# Side-chain swaps in a minibinder against a DUF5007 domain-containing protein

The target, a DUF5007 domain-containing protein from Bacteroidota, has the sequence: MKSTIKFFGCALLAIAAAAGCTKVQNGYLSDQIRYIDNPIRIGRGLIQQTDAVSNDGSSAPVTYKLLDIRDAVTHKHADSLDLKYDHYEWLAKFDAKTDTSIDLLNQKRHLVNSPVYSFDTHTGAFTFYGTSVNSPLGTYEFDVSATNENGSKIYKNIATFTLVDTPAYHIGDGGGAWFKDNANDNGDIGVPLVTIERLSLEGTDVILKIVGSDGKPFNPAAGEIIRRGDRSDFQSYAQFHPLVYTDSTMTCNYETTPFPLQQSTYGYLIYYRIPSQFVQFDAGYTPTTDHIYSANPRFQFNIYQSGTYLVTVKLQHVKHI

The starting minibinder, 63 residues long, has the sequence: SEKDEIEDLVMQSWDALRKLGLDNDDIKRGKIEKKKDDDGKEYYYVYVYNKNGELKYEFEYEK

Predicted complex (target, then binder):
């Protein structure tokens, strides 16, 4: 019994040693797989793709899996990044010349319910979506596994990304003038006061309200706010839908950020005329008080993050009559 | 149209005054005239007045 076991054990060891000696590893999987851009900075609420992970000369093809994402301060799993949101994924670039309807736009995009990110298993790149506006600011650490013909390795805490605050909107320069009906006589009415309030993180509406100095709105549905000649107005930037008018507002469904999506000949400027019969100027602004002077504001703004916005444009030296 | 161009020159004139910090004494009024030079070439001339009717600034634009 002991001799048979010893002989059989020696033969098994010899067979195992011979098999071990002939074992050949295929390919190479580096211990130095890493993200070059680390820490990765991501603008919260922006559509942004990271660089691919560096395979550091590992044998192709390499397949990557995202394992865990943690808050980098607490080291706990980032539960907030597991939440799913509806968003559009883009299959092709938007082209303002060809993508002139919702049907044409929808040929280039589809609705997906997913976390605020996706991870490409072939490149190790992240794509972050505009829905990250719902995610906490801060730094996150993550783990990745890599697999090729050589085998698999886990790279714990391979990199971090930081969701950083970004402006939701911008208010640019404005101006304005009054004109006597033939434009030879004119005057300054000052710069309109533009304010923007984000009413909701949901939706894709910009609601424009033009008001006098006392906050009373002019009525776009009644022709009290008209395009000034051939200059761009709010409708000029409405790529996908006609403006929706109420007695006090004009609403653009912009569908996607940034708004405006394209410049006009006049950049982002919005020009309007309020006909003379609807305006009363502050004392001393016009030569006479007989309602023969139009109010002509110009203003501009940009929306960078999705949501529902109220834009109020106050003409500081005129009132609605 | 020519009206739209004149109105833009007016807007530019008020913007220029504001940008240069030349907006004192309640300067609020102006006129714009189309003029011809000795060769018959048309140009635009902007006059800017204070509240007392005193001429403060003037500008010439080629068109």
């Amino acid at each position: 019994m002991k001799s048979t076991i010893k002989f059989f054990g020696c033969a098994l060891l010899a067979i195992a040693a011979a098999a071990g000696c002939t074992k050949v590893q295929n390919g190479y999987l580096s211990d130095q797989i890493r993200y070059i851009d680390n820490p990765i900075r991501i603008g919260r609420g922006l559509i942004q793709q990271t660089d691919a992970v560096s395979n550091d000369g590992s044998s192709a093809p390499v397949t990557y899996k995202l394992l865990d994402i943690r808050d980098a301060v607490t080291h706990k799993h980032a539960d907030s990044l597991d939440l799913k949101y509806d968003h559009y994924e883009w299959l092709a670039k938007f082209d303002a010349k060809t993508d002139t309807s919702i049907d044409l736009l929808n040929q280039k995009r589809h609705l997906v319910n997913s976390p605020v990110y996706s991870f490409d298993t072939h490149t190790g790149a992240f794509t972050f979506y505009g829905t990250s506006v719902n995610s906490p600011l801060g730094t996150y650490e993550f783990d990745v596994s890599a697999t090729n013909e050589n085998g698999s390795k886990i790279y714990k805490n391979i990199a971090t990304f930081t969701l950083v605050d970004t402006p939701a909107y911008h208010i640019g320069d404005g101006g304005g003038a009054w004109f006597k009906d033939n434009a030879n006589d004119n005057g300054d009415i000052g710069v309109p006061l533009v304010t923007i309030e984000r009413l909701s993180l949901e939706g894709t509406d910009v609601i424009l309200k033009i008001v006098g100095s006392d906050g009373k709105p002019f009525n776009p549905a009644a022709g009290e706010i008209i395009r000034r000649g051939d200059r761009s107005d709010f409708q000029s930037y409405a790529q996908f839908h006609p403006l929706v008018y109420t007695d006090s507002t004009m609403t653009c469904n912009y569908e996607t950020t940034p708004f405006p999506l394209q410049q006009s000949t006049y950049g982002y400027l919005i020009y309007y005329r309020i006909p003379s019969q609807f305006v009363q100027f502050d004392a001393g602004y016009t030569p006479t008080t007989d309602h023969i002077y139009s109010a002509n504001p110009r203003f501009q703004f940009n929306i960078y993050q999705s949501g529902t916005y109220l834009v109020t444009v106050k003409l500081q030296h005129v009132k609605h009559i | 149209s020519e009206k739209d161009e004149i109105e833009d020159l007016v807007m530019q004139s008020w913007d220029a005054l504001r940008k240069l910090g030349l907006d004192n004494d309640d300067i609020k009024r102006g006129k714009i005239e189309k003029k011809k030079d000795d060769d018959g070439k048309e140009y635009y001339y902007v006059y800017v007045y204070n509240k007392n009717g005193e001429l403060k600034y003037e500008f010439e634009y080629e068109k």

The site spans strands and loops of the target, where Phe179 lies near a basic group formed by Arg228, Arg231, Arg273 and Arg298. The binder's first helix faces this surface with Glu7, Asp8, Val10, Met11 and Asp15. Its Trp14 and Arg18 meet the target's strand around Asn186 and Asp188, to which the binder's first strand also forms backbone hydrogen bonds.

All structures and outcomes described here come from computation, and none is measured experimentally. Each mutant is made from, and compared with, the parent sequence, meaning the best design up to that point.

## V10Y

V10Y: a worse predicted binder. In the parent sequence, Val10 of the first helix rests against the target's Phe179 and Asn186. The tyrosine mutant cannot be placed reliably on the target, so its contacts are unknown. The ring may be too large for the space that valine fills, and valine stays.

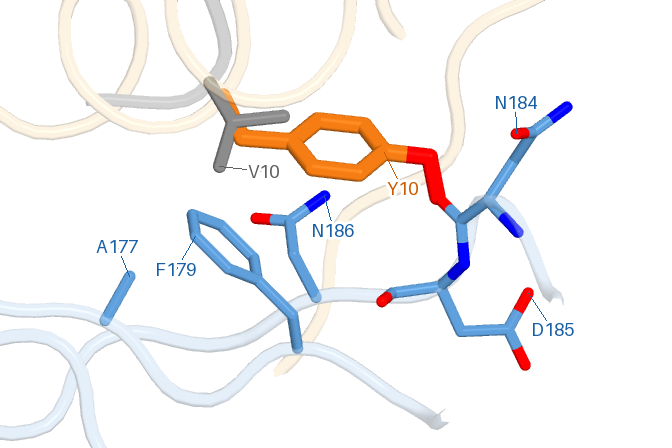
V10Y is shown with the old side chain in gray, the new one in orange, and target residues including Phe179 and Asn186 in blue. These views use one predicted model apiece and draw its polar contacts as dashes; the discussion ignores those that don't recur across predictions.

## V10F

Due to V10F, the modelled interaction is severely undermined. Valine's fit against the target's Phe179 and Asn186 again gives way to an uncertain binding geometry. Phenylalanine lacks the hydroxyl of tyrosine, so aromatic bulk is the likelier problem common to these mutants.

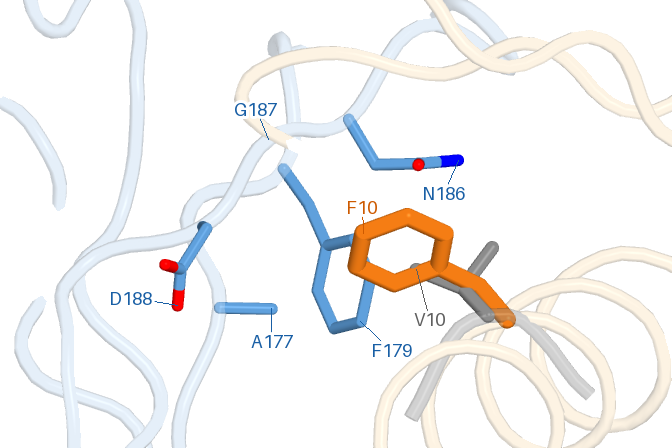
V10F is shown beside target residues Ala177, Phe179 and Asn186.

## E7F

E7F, when placed in the parent sequence, shifts predicted binding very unfavorably. The binder's helical Glu7 lies against the target's Phe179 and forms salt bridges with Arg228 and Arg273. No dependable arrangement emerges for the mutant. Phenylalanine cannot offset the charge of those arginines, which plausibly accounts for the loss.

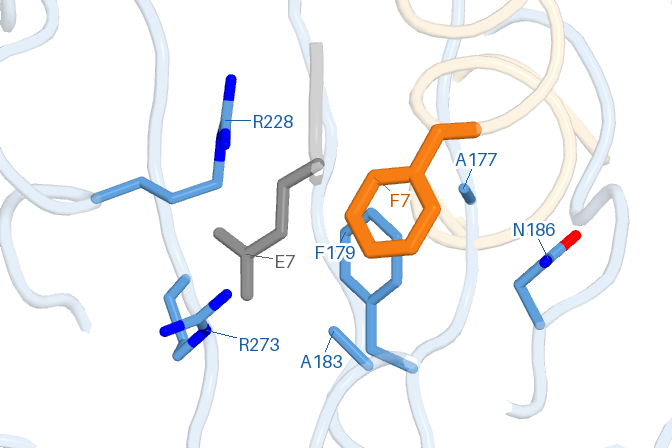
E7F is overlaid on the earlier design's pose, near target residues Phe179, Arg228 and Arg273.

## W14R

W14R: a far worse binder by prediction. The binder's Trp14 hydrogen-bonds to the target's Asn186 and covers Gly187 and Asp188, whereas the mutant has no trustworthy placement. Glycine leaves a strand's backbone exposed to a flat ring, and flexible arginine probably cannot replace that cover, even with an acid nearby.

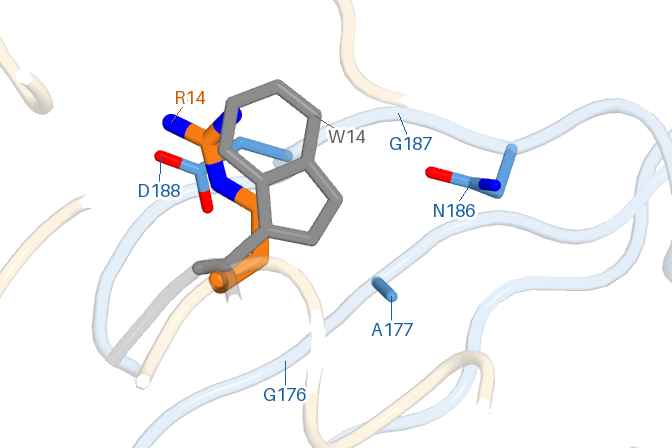
W14R is overlaid on the earlier design's pose, beside target residues Asn186, Gly187 and Asp188.

## D25K

Due to D25K, the computed interaction is reinforced. Position 25 sits in a binder loop, and neither aspartate nor lysine keeps a lasting contact with the target, so the contacts do not explain the gain. Reversing a charge in this acidic loop may act indirectly. The swap enters the parent sequence.

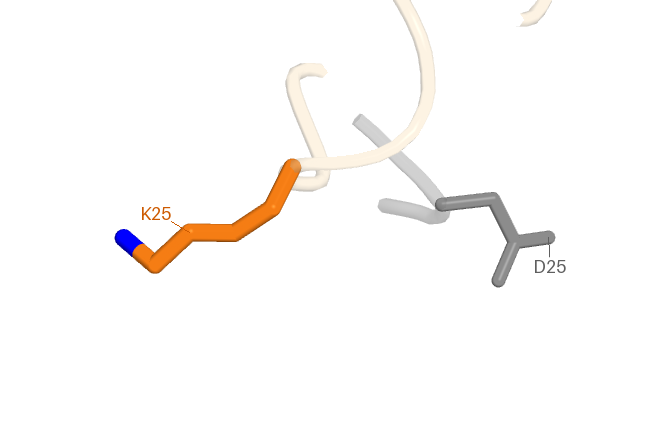
D25K is shown with the old binder laid onto the new pose and no target residue close enough to draw.

## E5D

E5D, when placed in the parent sequence, favorably shifts predicted binding to the target. Glu5 of the binder's first helix forms a salt bridge with the target's Arg231, and Asp5 preserves it. The shorter acid may hold the same pairing with less loss of side-chain freedom, although the contacts show no difference. E5D is carried forward with D25K.

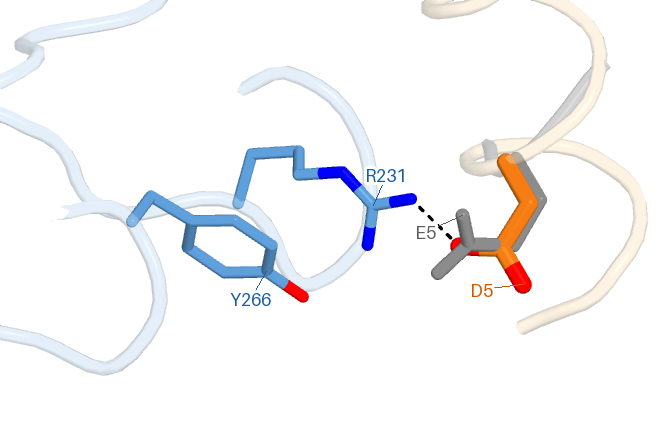
E5D is shown with target residues Arg231 and Tyr266.

## E7A

E7A: a much poorer binder in the model. Alanine still touches the target's Phe179, but gives up glutamate's contact with Ala183 and its salt bridges to Arg228 and Arg273. In the binder's strand, Arg29 loses its pairing with target Asp185, while Ile32 trades contact with target Ala183 for a backbone hydrogen bond to Asn184. Since a small residue fares badly here, as a large one does, the missing carboxylate is the likely cause.

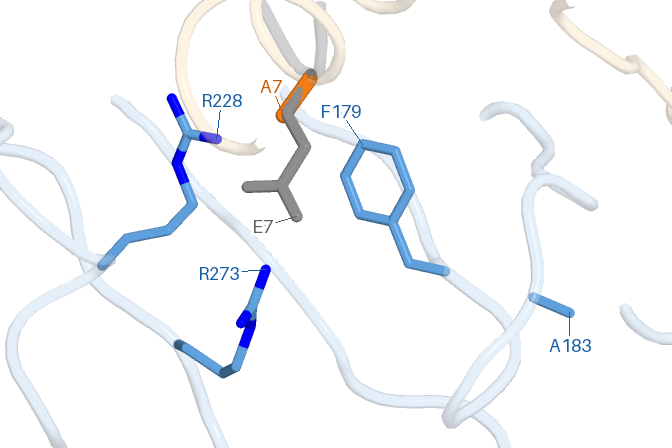
E7A is shown among target residues Phe179, Ala183, Arg228 and Arg273.

## D8Y

Due to D8Y, the predicted interaction is greatly weakened. Asp8, on the binder's helix, forms salt bridges with the target's Arg228 and Arg231, and the mutant cannot be positioned with any certainty. Tyrosine removes the charge and adds bulk, and either could be responsible.

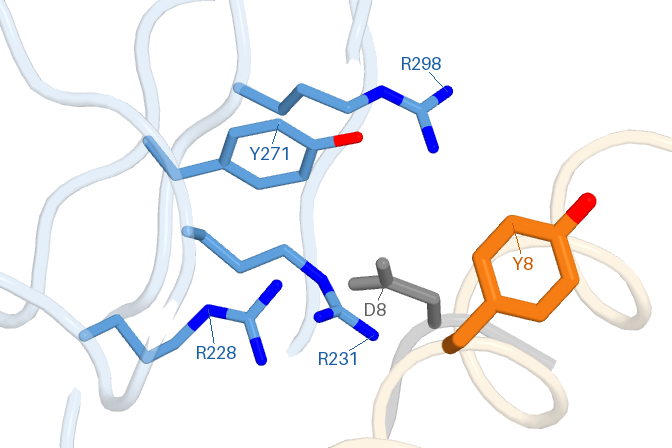
D8Y is shown with target residues Arg228, Arg231, Tyr271 and Arg298.

## D23L

Placing D23L in the parent sequence moves computed binding in a favorable direction. The binder's loop residue Asp23 lies close to the target's Asp188, which carries the same charge. Leucine only grazes Asp188, so relief of repulsion is a likelier explanation than new hydrophobic packing. Elsewhere, binder Lys31 settles against target Asp185, while binder Met11 and Ile32 lose touch with target Gly176 and Ala183, respectively. The swap is kept alongside D25K and E5D.

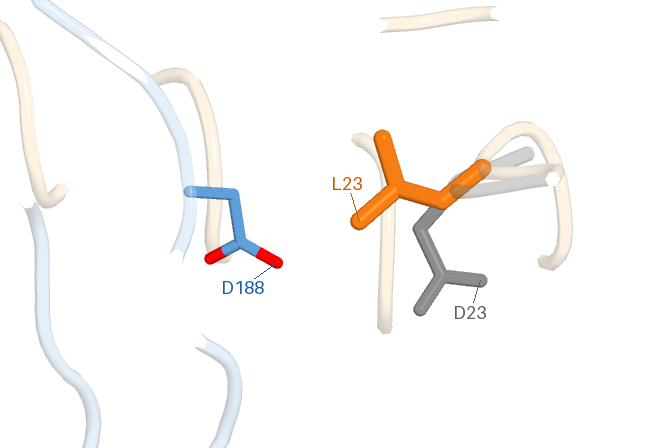
D23L is shown next to target residue Asp188.

## N24T

N24T: essentially no change in predicted binding. Neither asparagine nor threonine at this binder loop position engages the target consistently, which fits the neutral result. The parent sequence retains Asn24.

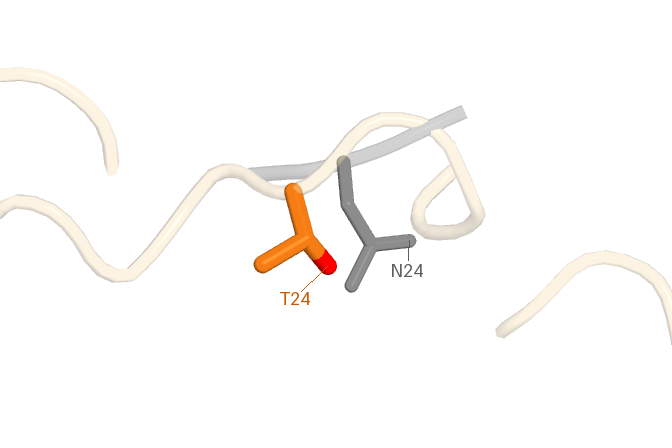
N24T is shown with no target residue near enough to be drawn.

## E7N

Due to E7N, the modelled interaction is strongly undermined. Asparagine keeps only the contact with the target's Phe179, losing Ala183 and the salt bridges to Arg228 and Arg273. Binder Lys19 also loses its salt bridge to target Asp173, and binder Lys3 no longer sits near the like-charged target Arg273. A neutral polar group appears to be no substitute for glutamate's charge and reach.

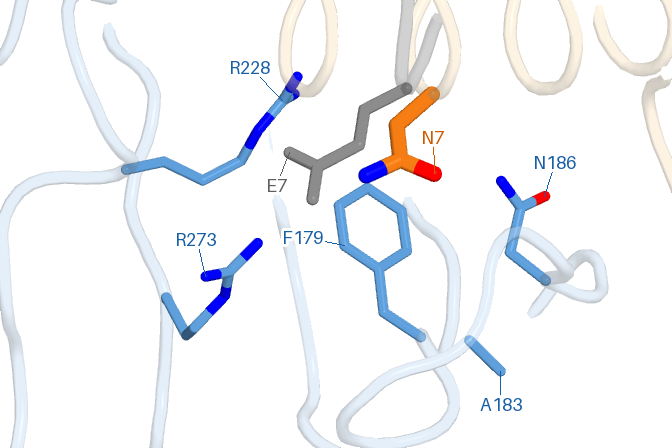
E7N is shown near target residues Phe179, Arg228 and Arg273.

## E7M

E7M, when introduced into the parent sequence, unfavorably shifts expected binding. Methionine lies against the target's Phe179, Arg228 and Arg273 but cannot form glutamate's salt bridges. Binder Asp4 gains a salt bridge to target Arg228, while binder Met11 loses contact with target Phe179. The penalty is smaller than with phenylalanine, alanine or asparagine, perhaps because a long, flexible chain best imitates glutamate's shape. Glu7 remains.

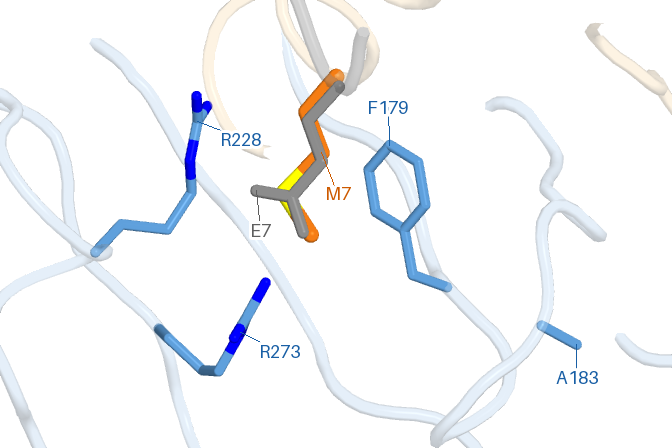
E7M is shown with target residues Phe179, Ala183, Arg228 and Arg273.

## K3N

K3N: about the same predicted binding. Lys3, near the start of the binder's helix, leans on the target's Asn182 but sits close to the positive Arg273. Asparagine removes that like-charge approach and only brushes Asn182. These effects may cancel, or each may be minor, and the swap is not kept.

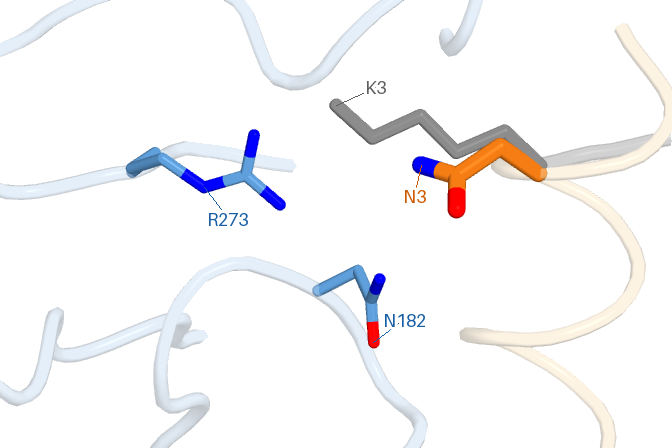
K3N is shown with target residues Asn182 and Arg273.

## K28V

With K28V, the computed strength of the interaction is largely undisturbed. Lys28 of the binder's first strand makes only glancing contacts with the target, including Trp178 and Tyr285. Val28 rests on Tyr285 and forms a backbone hydrogen bond with target Asp188. Binder Arg29 gains hydrogen bonds to the backbone of target Gly284 and Thr286, and binder Lys51 reaches Gly284. In exchange, Arg29 loses its salt bridge to target Asp185, and binder Gly30 loses a hydrogen bond to target Asn186. Gains and losses seem to balance, and Lys28 stays.

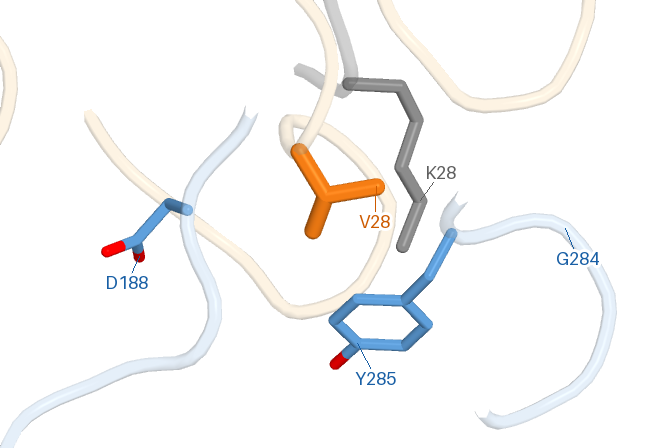
K28V is shown beside target residues Asp188, Gly284 and Tyr285.

## M11Y

M11Y, when placed in the parent sequence, shifts predicted binding unfavorably. The binder's helical Met11 nestles among the target's Ala177, Phe179, Arg228, Asn296 and Arg298. Tyrosine loses Arg228 but extends to Gly175 and Gly176 and hydrogen-bonds to the backbone of Asn296, while binder Lys31 comes away from target Asp185. The contacts do not clearly explain the decline, though flexible methionine may fit this surface better than a rigid ring. Met11 is retained.

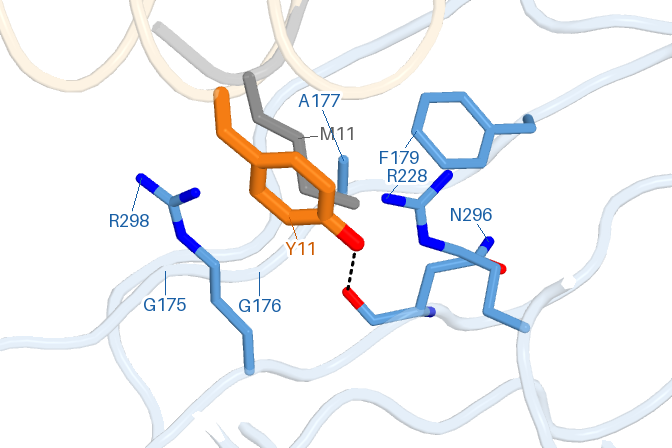
M11Y is shown among target residues including Gly175, Gly176, Phe179, Arg228 and Asn296.

## The resulting design and the target's preferences

The best design carries E5D, D23L and D25K and is predicted to bind far better than the starting minibinder. Its sequence is: SEKDDIEDLVMQSWDALRKLGLLNKDIKRGKIEKKKDDDGKEYYYVYVYNKNGELKYEFEYEK

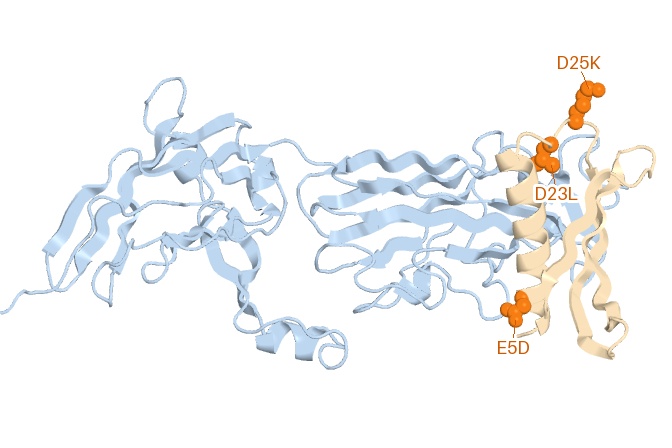
The whole final complex is shown with the target in pale blue, the binder in pale orange, and the side chains changed by E5D, D23L and D25K as orange spheres.

The predictions favor a binder helix that presents acids to the target's arginines. Glu7 pairs with Arg228 and Arg273 and outperforms every replacement tried. Asp8 pairs with Arg228 and Arg231 and is strongly preferred to tyrosine, while aspartate is preferred to glutamate at position 5, beside Arg231. Around these charges, the binder does best with compact Val10 and flexible Met11 against target Phe179, and with the flat ring of Trp14 over target Gly187. The final model also has salt bridges from binder Asp15 and Arg18 to target Arg298 and Asp188, respectively, and backbone pairing of binder Gly30 with target Asn186, although no swap tests these positions.

At the edge of the interface, the predictions favor leucine at binder position 23 and lysine at 25, and tolerate the swaps tried at 3, 24 and 28. They argue against aromatic residues at binder positions 7, 8, 10 and 11, arginine in place of Trp14, loss of the charge at position 7, and an acid at position 23 facing the target's Asp188.